Design review of a minibinder against a Silvanigrellaceae DUF4360 protein

The target was a DUF4360 domain-containing protein from Silvanigrellaceae, and the sequence used may be one domain of it.

Target sequence: MKFLRKFIIGVFGISFAMNASADLPPYVTIPPSVNGQANPSYGGTGCPAGTARAAVSPDLGSFTMIFDEYVVEALGSNSTSRKNCQILVNFDFPQGWSYSLVRLDYRGFYSLSAGATAKQQSLYYFQGSLQQGRLFTMFTGPAQGDYTISDTLGINDLVWSPCGEKRALNINSSLLAQVSSNNPSGFAQLTTDSIDGTVKTTYALKWKKCEQ

The site lay across a set of strands and their adjoining loops. On the target, L75, F109, P142 and F187 offered nonpolar surface, interspersed with polar E73, Q144, S185 and Q189, while D68 and E69 formed an acidic patch.

Starting binder, 64 residues: MDEFEKAFERLEEAMEALEKFEKFYQENMPKITDEEERELLDEFYENNLKRNIKKIEKLLKALQ

Computed backbone of the complex, before any changes:
């Protein structure tokens, strides 16, 4: 710390200008296809083949998943609905680096009668690792509206990519809608309409160099 | 299963879901006397119809 320069800028406050060298890979991109398959790729009851779109930005620095049919709905005696979407994202980066997801943004819609609930959950992991990041948001009725959820993993909850063989980031998204089976007029709907991610900021991905 | 068979199955599922939703609305709207609850169900109905119509239109395009 003692070699970091601090500048005081602003009204009576302490302002910091930190001249720090960050350990970042010389490049990171999202290739729009891997082995002839779209990247990101997807599958599941919430995202059957042909029902979602993966788009990678022209600078290869961000991706968007757009979902046409990722909807759960519970109505009266059909009191529970659950779907999932498994998403795999490959990043292109140099050997000897490991990354962790920090942030993804989810957008969708909810509509809930009184006493109804819904849950959006995501599991983040790499195959061959026991560590998983788990984040969720609960919705309780009566309520209706659009949502934007930023899943942000805390520093102690980061899940790091393996340093040997590169593995895709696995995102297992799930949606749940529930009503009381005793309420014939109960309804619950939850959607995920899009998921957005970027490699261009340190608050969206963290990086470290692998050690021998 | 080929892509057309999958799209046709999804179209049948979407139409069945629309029928179940319509029945749910018709059976329950007359039973609700609270104005806030009626408004919530009406908004839910309108949004659900809009979503299902878009889904059906897309599936019909996929079958052409």
């Amino acid at each position: 710390m003692k070699f970091l320069r601090k500048f005081i800028i602003g009204v009576f406050g302490i302002s910091f200008a930190m001249n720090a060298s960050a350990d970042l890979p010389p490049y990171v991109t999202i290739p729009p296809s891997v082995n002839g398959q779209a990247n990101p790729s997807y599958g599941g009851t919430g995202c059957p083949a042909g029902t979602a779109r993966a788009a990678v930005s022209p600078d290869l620095g961000s991706f968007t998943m757009i979902f046409d049919e990722y909807v759960v709905e519970a109505l009266g005696s059909n009191s529970t609905s659950r779907k999932n979407c498994q998403i795999l994202v490959n990043f292109d980066f140099p050997q000897g680096w490991s990354y962790s997801l920090v942030r993804l943004d989810y957008r969708g819609f909810y509509s809930l009668s009184a006493g109804a609930t819904a849950k959006q959950q995501s599991l983040y992991y790499f195959q061959g690792s026991l560590q998983q990041g788990r984040l969720f948001t609960m919705f309780t009725g009566p309520a209706q509206g659009d949502y934007t959820i930023s899943d942000t993993l805390g520093i102690n909850d980061l899940v790091w990519s393996p340093c040997g063989e590169k593995r895709a980031l696995n995102i297992n998204s799930s949606l749940l809608a529930q009503v009381s089976s005793n309420n014939p007029s109960g309804f619950a709907q939850l959607t995920t309409d899009s998921i957005d991610g970027t490699v261009k900021t340190t608050y969206a991905l963290k990086w470290k160099k692998c050690e021998q | 299963m080929d892509e057309f068979e999958k799209a046709f199955e999804r179209l049948e599922e979407a139409m069945e879901a629309l029928e179940k939703f319509e029945k749910f609305y018709q059976e329950n709207m007359p039973k609700i006397t609270d104005e806030e609850e009626r408004e919530l169900l009406d908004e839910f109905y309108e949004n659900n119809l809009k979503r299902n119509i878009k889904k059906i239109e897309k599936l019909l395009k996929a079958l052409q």

The binder began with F21, F24, L40, L41 and F44 against the target's nonpolar surface, and with R10, K55 and K58 paired with the acidic patch. All structures and outcomes here were computed predictions, untested by experiment. Mutations always refer to the binder, and each design was built on and compared with the running best, initially the starting sequence.

Design 1. F8->I + N48->S was predicted to impair binding severely. F8, in helix 1, had made no stable target contact, whereas N48, in helix 2, had hydrogen-bonded to the target's E73. Serine may have been too short for that bond, or losing F8 may have disturbed the binder's own packing. No reliable pose emerged to distinguish these possibilities.

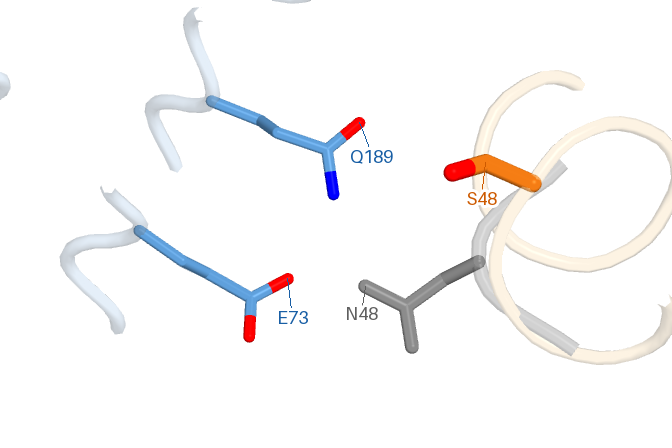
N48->S overlaid on the starting pose near target E73 and Q189, with the old side chain gray, the new one orange and target residues blue. Here and below, any dashes link polar atoms that lie close in one sampled model; the text goes by what most predictions agree on, which may be fewer bonds.

Design 2. N28->Y + E43->N was expected to reduce affinity sharply. N28 in helix 1 had hydrogen-bonded to the target's S185, and E43 in helix 2 to its Q144. The model could not place this variant with confidence. A bulky tyrosine may have fitted poorly against the S185 loop, though the mutations were not tested singly.

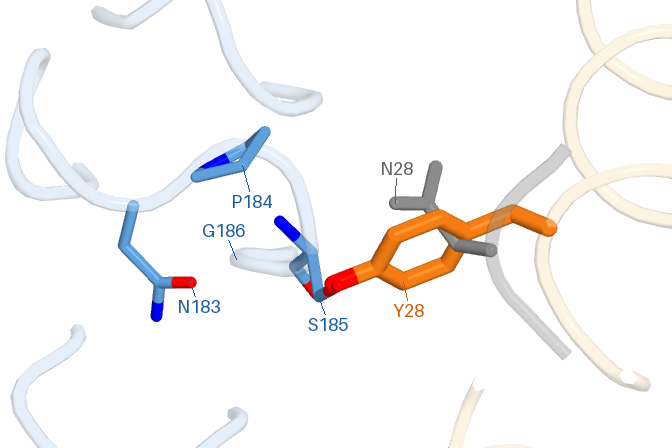
N28->Y overlaid on the starting pose beside target P184, S185 and G186.

Design 3. With R10->Y + I32->H, binding was predicted to diminish greatly. R10 in helix 1 had formed a salt bridge with the target's E69, while loop residue I32 only grazed S185. Tyrosine has no positive charge to offer the acidic patch, a plausible cause, but the new pose was too uncertain to confirm it.

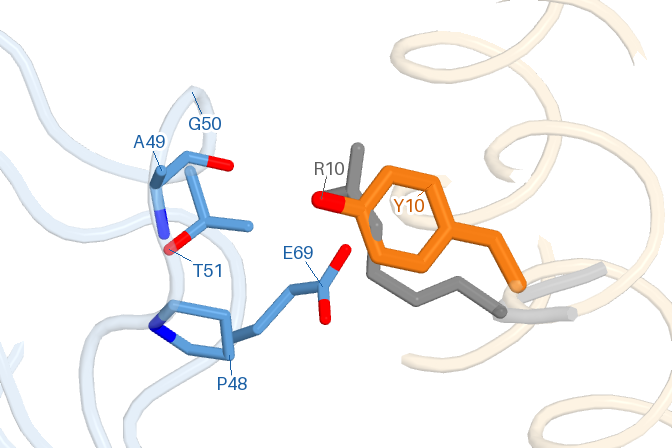
R10->Y overlaid on the starting pose near target G50, T51 and E69.

Design 4. N28->Q + N48->T + K55->L was predicted to impair binding heavily, and gave no dependable pose. It altered the binder's hydrogen-bonding partners for target S185 and E73, and removed the salt bridge from K55, in helix 2, to E69. Disturbing these polar anchors together may have been too much for the starting interface.

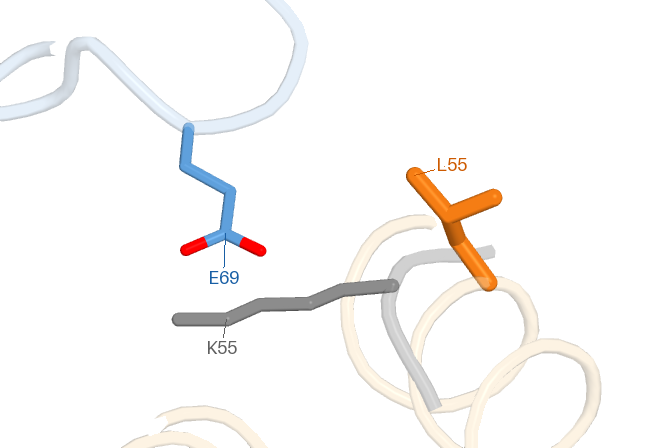
K55->L overlaid on the starting pose beside target E69.

Design 5. L40->Q + K58->Q was expected to leave affinity about unchanged, so the running best stayed. In helix 2, L40 had packed against the target's P142, Q144 and F187, but glutamine only brushed P142 and F187. Q58 made no lasting contact, giving up both lysine's salt bridge to D68 and its unfavorable closeness to the target's R53. Those effects may have offset each other.

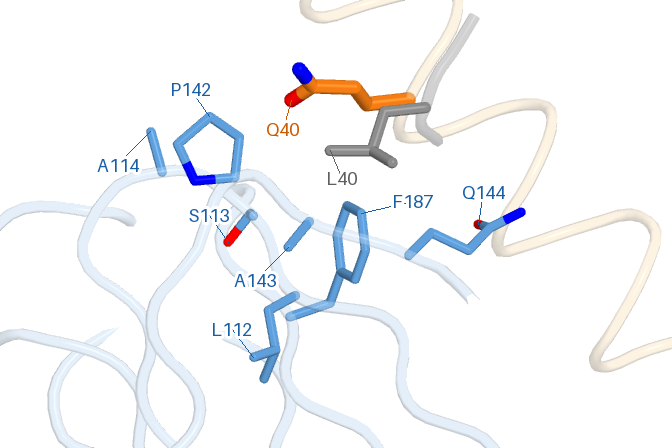
L40->Q beside target P142, Q144 and F187.

Design 6. For L40->Q + K58->W, the model predicted greatly diminished binding and found no trustworthy pose. This differed from design 5 only at position 58, which implicated tryptophan in that background. Its large ring may have suited the charged surroundings of target R53 and D68 less well than a flexible, polar side chain.

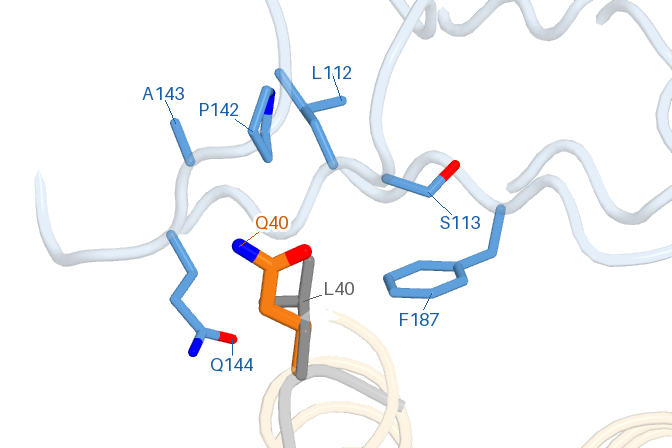
L40->Q near target P142, A143, Q144 and F187.

Design 7. F21->L + F24->L + L41->R was expected to reduce affinity drastically. Both helix 1 phenylalanines had rested on the target's L75, with F24 also reaching S185 and F187, and L41 in helix 2 had packed on F187. Shrinking the rings while introducing a charge probably spoiled this nonpolar cluster, although no credible pose was available to show it.

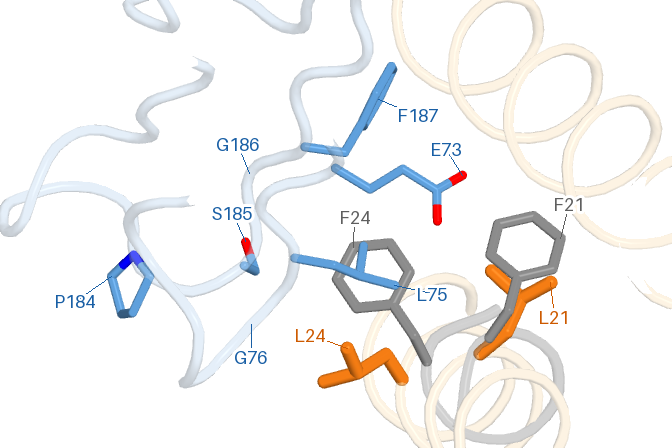
F24->L and F21->L near target L75, S185 and F187.

Design 8. L41->I + N48->Q was predicted to impair binding, and the pose became uncertain. Isoleucine preserved the nonpolar character of the side chain facing target F187. The longer glutamine may have misplaced the amide that had bonded to E73, but that remained an inference.

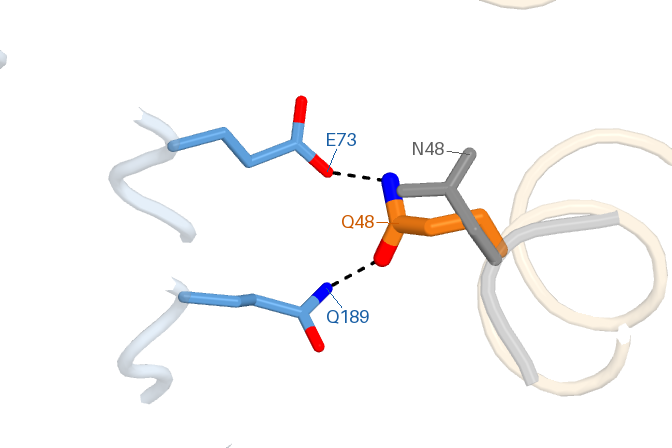
N48->Q near target E73 and Q189.

Design 9. N28->Q + N47->H + N48->T was expected to enhance affinity and became the running best. Q28 lost the hydrogen bond to target S185 but lay against both P184 and S185. In helix 2, H47 packed on F109, which asparagine had hardly reached, and T48 hydrogen-bonded to Q189 in place of E73. Design 4 had shared Q28 and T48, so the difference lay in gaining H47, keeping K55, or both.

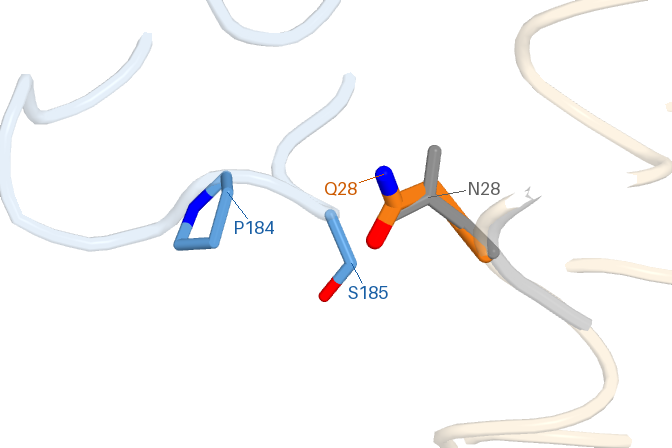
N28->Q beside target P184 and S185.

Design 10. H47->I + K55->L was predicted to diminish binding steeply, with no reliable pose. It removed the ring lying on target F109 and a salt bridge to E69. A flat histidine may have met that aromatic surface better than branched isoleucine, but either mutation could have been responsible.

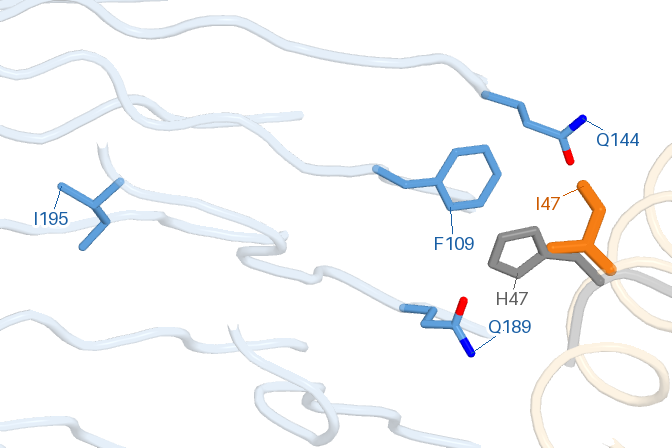
H47->I near target F109, Q144 and Q189.

Design 11. A large reduction in affinity was expected from L40->A + L41->Y. Alanine lost the target's P142 and scarcely met Q144 and F187. Y41 still packed on F187 and gained a hydrogen bond to the S185 backbone, yet binder F24 lost contact with F187, and F44 with E73. The new bond apparently could not repay the disrupted packing around it.

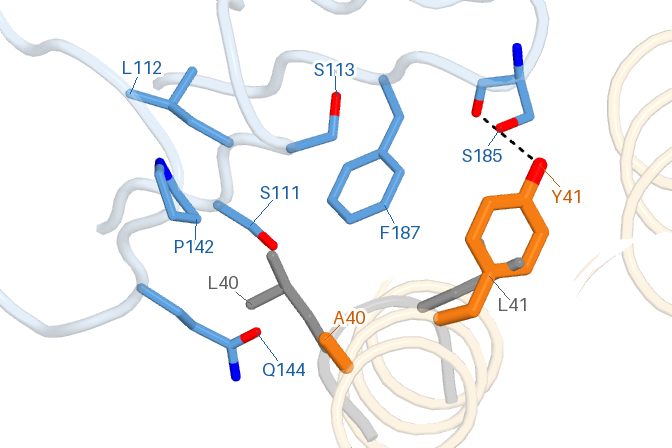
L40->A and L41->Y near target P142, Q144, S185 and F187.

Design 12. M29->A + L41->I was predicted to boost binding, and both mutations were carried forward. Position 29, in helix 1, had no persistent target contact before or after, and I41 packed on F187 as leucine had. The contacts did not explain the gain, though the result showed that isoleucine could be accommodated at 41.

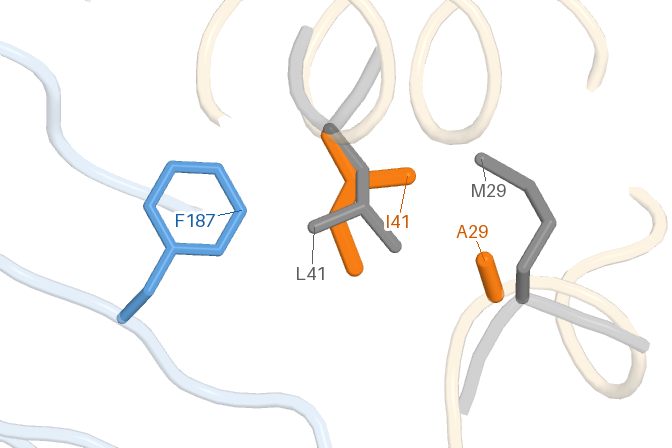
L41->I and M29->A, with target F187.

Design 13. R10->K + F24->H + F44->Y was predicted to impair binding badly, leaving the pose unresolved. Lysine kept the charge facing target E69 but shortened its reach. F24 and helix 2's F44 had both packed on L75 and F187, and each replacement brought polar atoms to that surface. Burying them may have been costly, though no single mutation could be blamed.

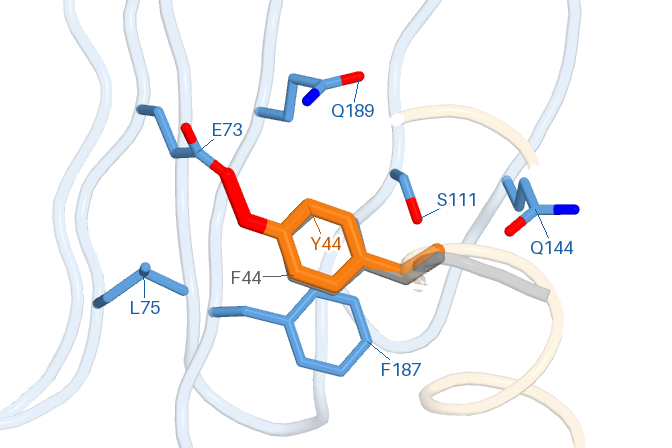
F44->Y among target E73, L75, F187 and Q189.

Design 14. E43->N + K55->L was expected to enhance affinity, making it the new running best. N43 only grazed the target's Q144, where glutamate had hydrogen-bonded, but the backbone of binder L40 gained a bond to Q144. L55 kept the packing against E69 without the salt bridge. Both mutations had appeared in designs predicted to bind much more weakly, so their effects seemed to depend on the accompanying residues, perhaps including H47, which designs 2, 4 and 10 lacked.

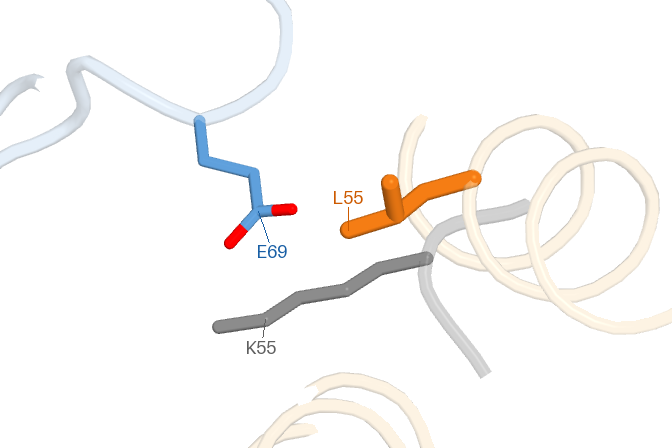
K55->L beside target E69.

Design 15. L11->K + K20->R + I41->L was predicted to leave binding essentially unchanged and was not kept. Positions 11 and 20 in helix 1 made no sustained target contact in either form. Leucine at 41 met F187 just as isoleucine had, consistent with that surface accepting either shape.

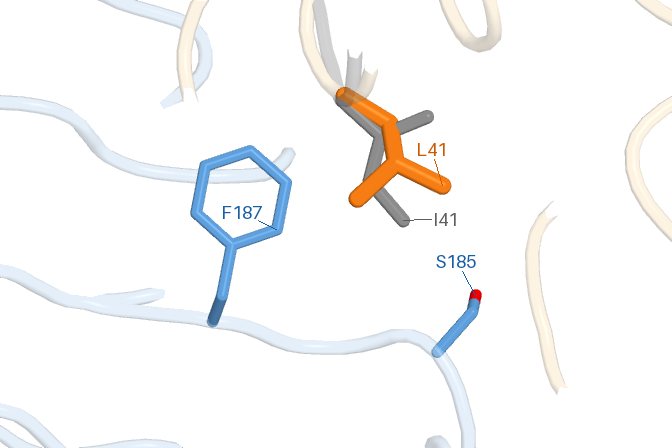
I41->L near target S185 and F187.

Design 16. L18->I + F21->V + I41->L was predicted to improve binding and became the running best. Position 18 in helix 1 stayed out of contact, and L41 still packed on target F187. F21 had by then only skimmed E73 and L75. Valine withdrew from both, while binder K20 came to rest on L75. The smaller side chain may have let helix 1 settle differently, but its contribution was not isolated.

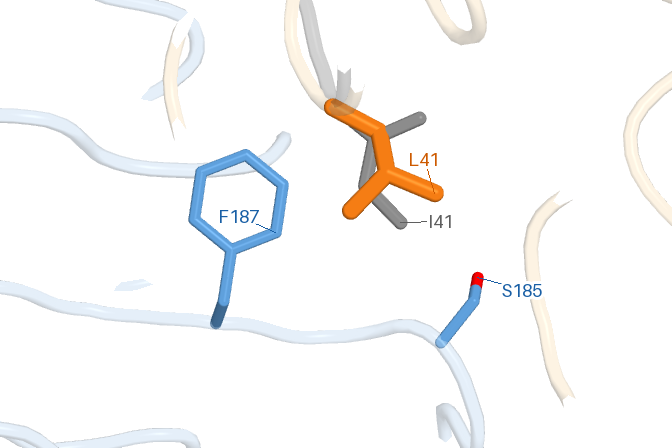
I41->L beside target S185 and F187.

Design 16 was the best overall, with a confidently modelled interface and binding predicted to be greatly improved over the start. It carried L18->I + F21->V + N28->Q + M29->A + E43->N + N47->H + N48->T + K55->L. In its final model, N43 hydrogen-bonded to the target's Q144.

Final binder: MDEFEKAFERLEEAMEAIEKVEKFYQEQAPKITDEEERELLDNFYEHTLKRNIKLIEKLLKALQ

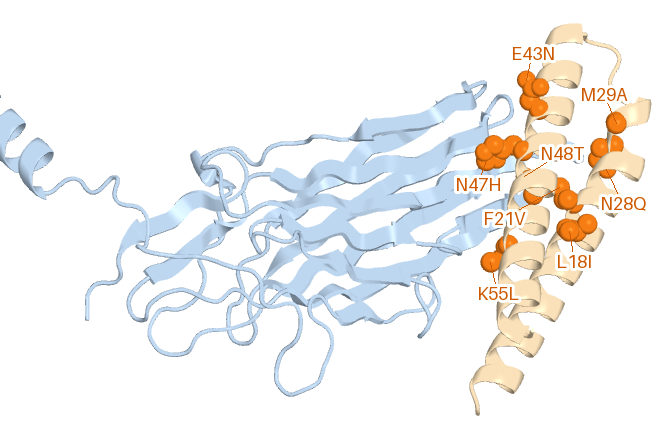
The final complex, with the target pale blue, the binder pale orange and side chains that differ from the start as orange spheres.

The predictions favored a nonpolar center on the binder: phenylalanines at 24 and 44 over target L75 and F187, leucine or isoleucine at 41 on F187, and leucine at 40 by P142, where glutamine was also tolerated in one design. Around it, they favored Q28 against P184 and S185, H47 on F109, T48 bonded to Q189, and N43 by Q144. At the acidic patch, the best design kept R10 paired with D68 and E69, while position 55 did not always need a charge, and position 21 did not need a ring.

The predictions disfavored tryptophan at 58. Less certainly, because these mutations came in combinations, they argued against replacing R10 or H47, placing tyrosine at 28, serine or glutamine at 48, alanine at 40, or arginine or tyrosine at 41, and making the rings at 24 and 44 more polar.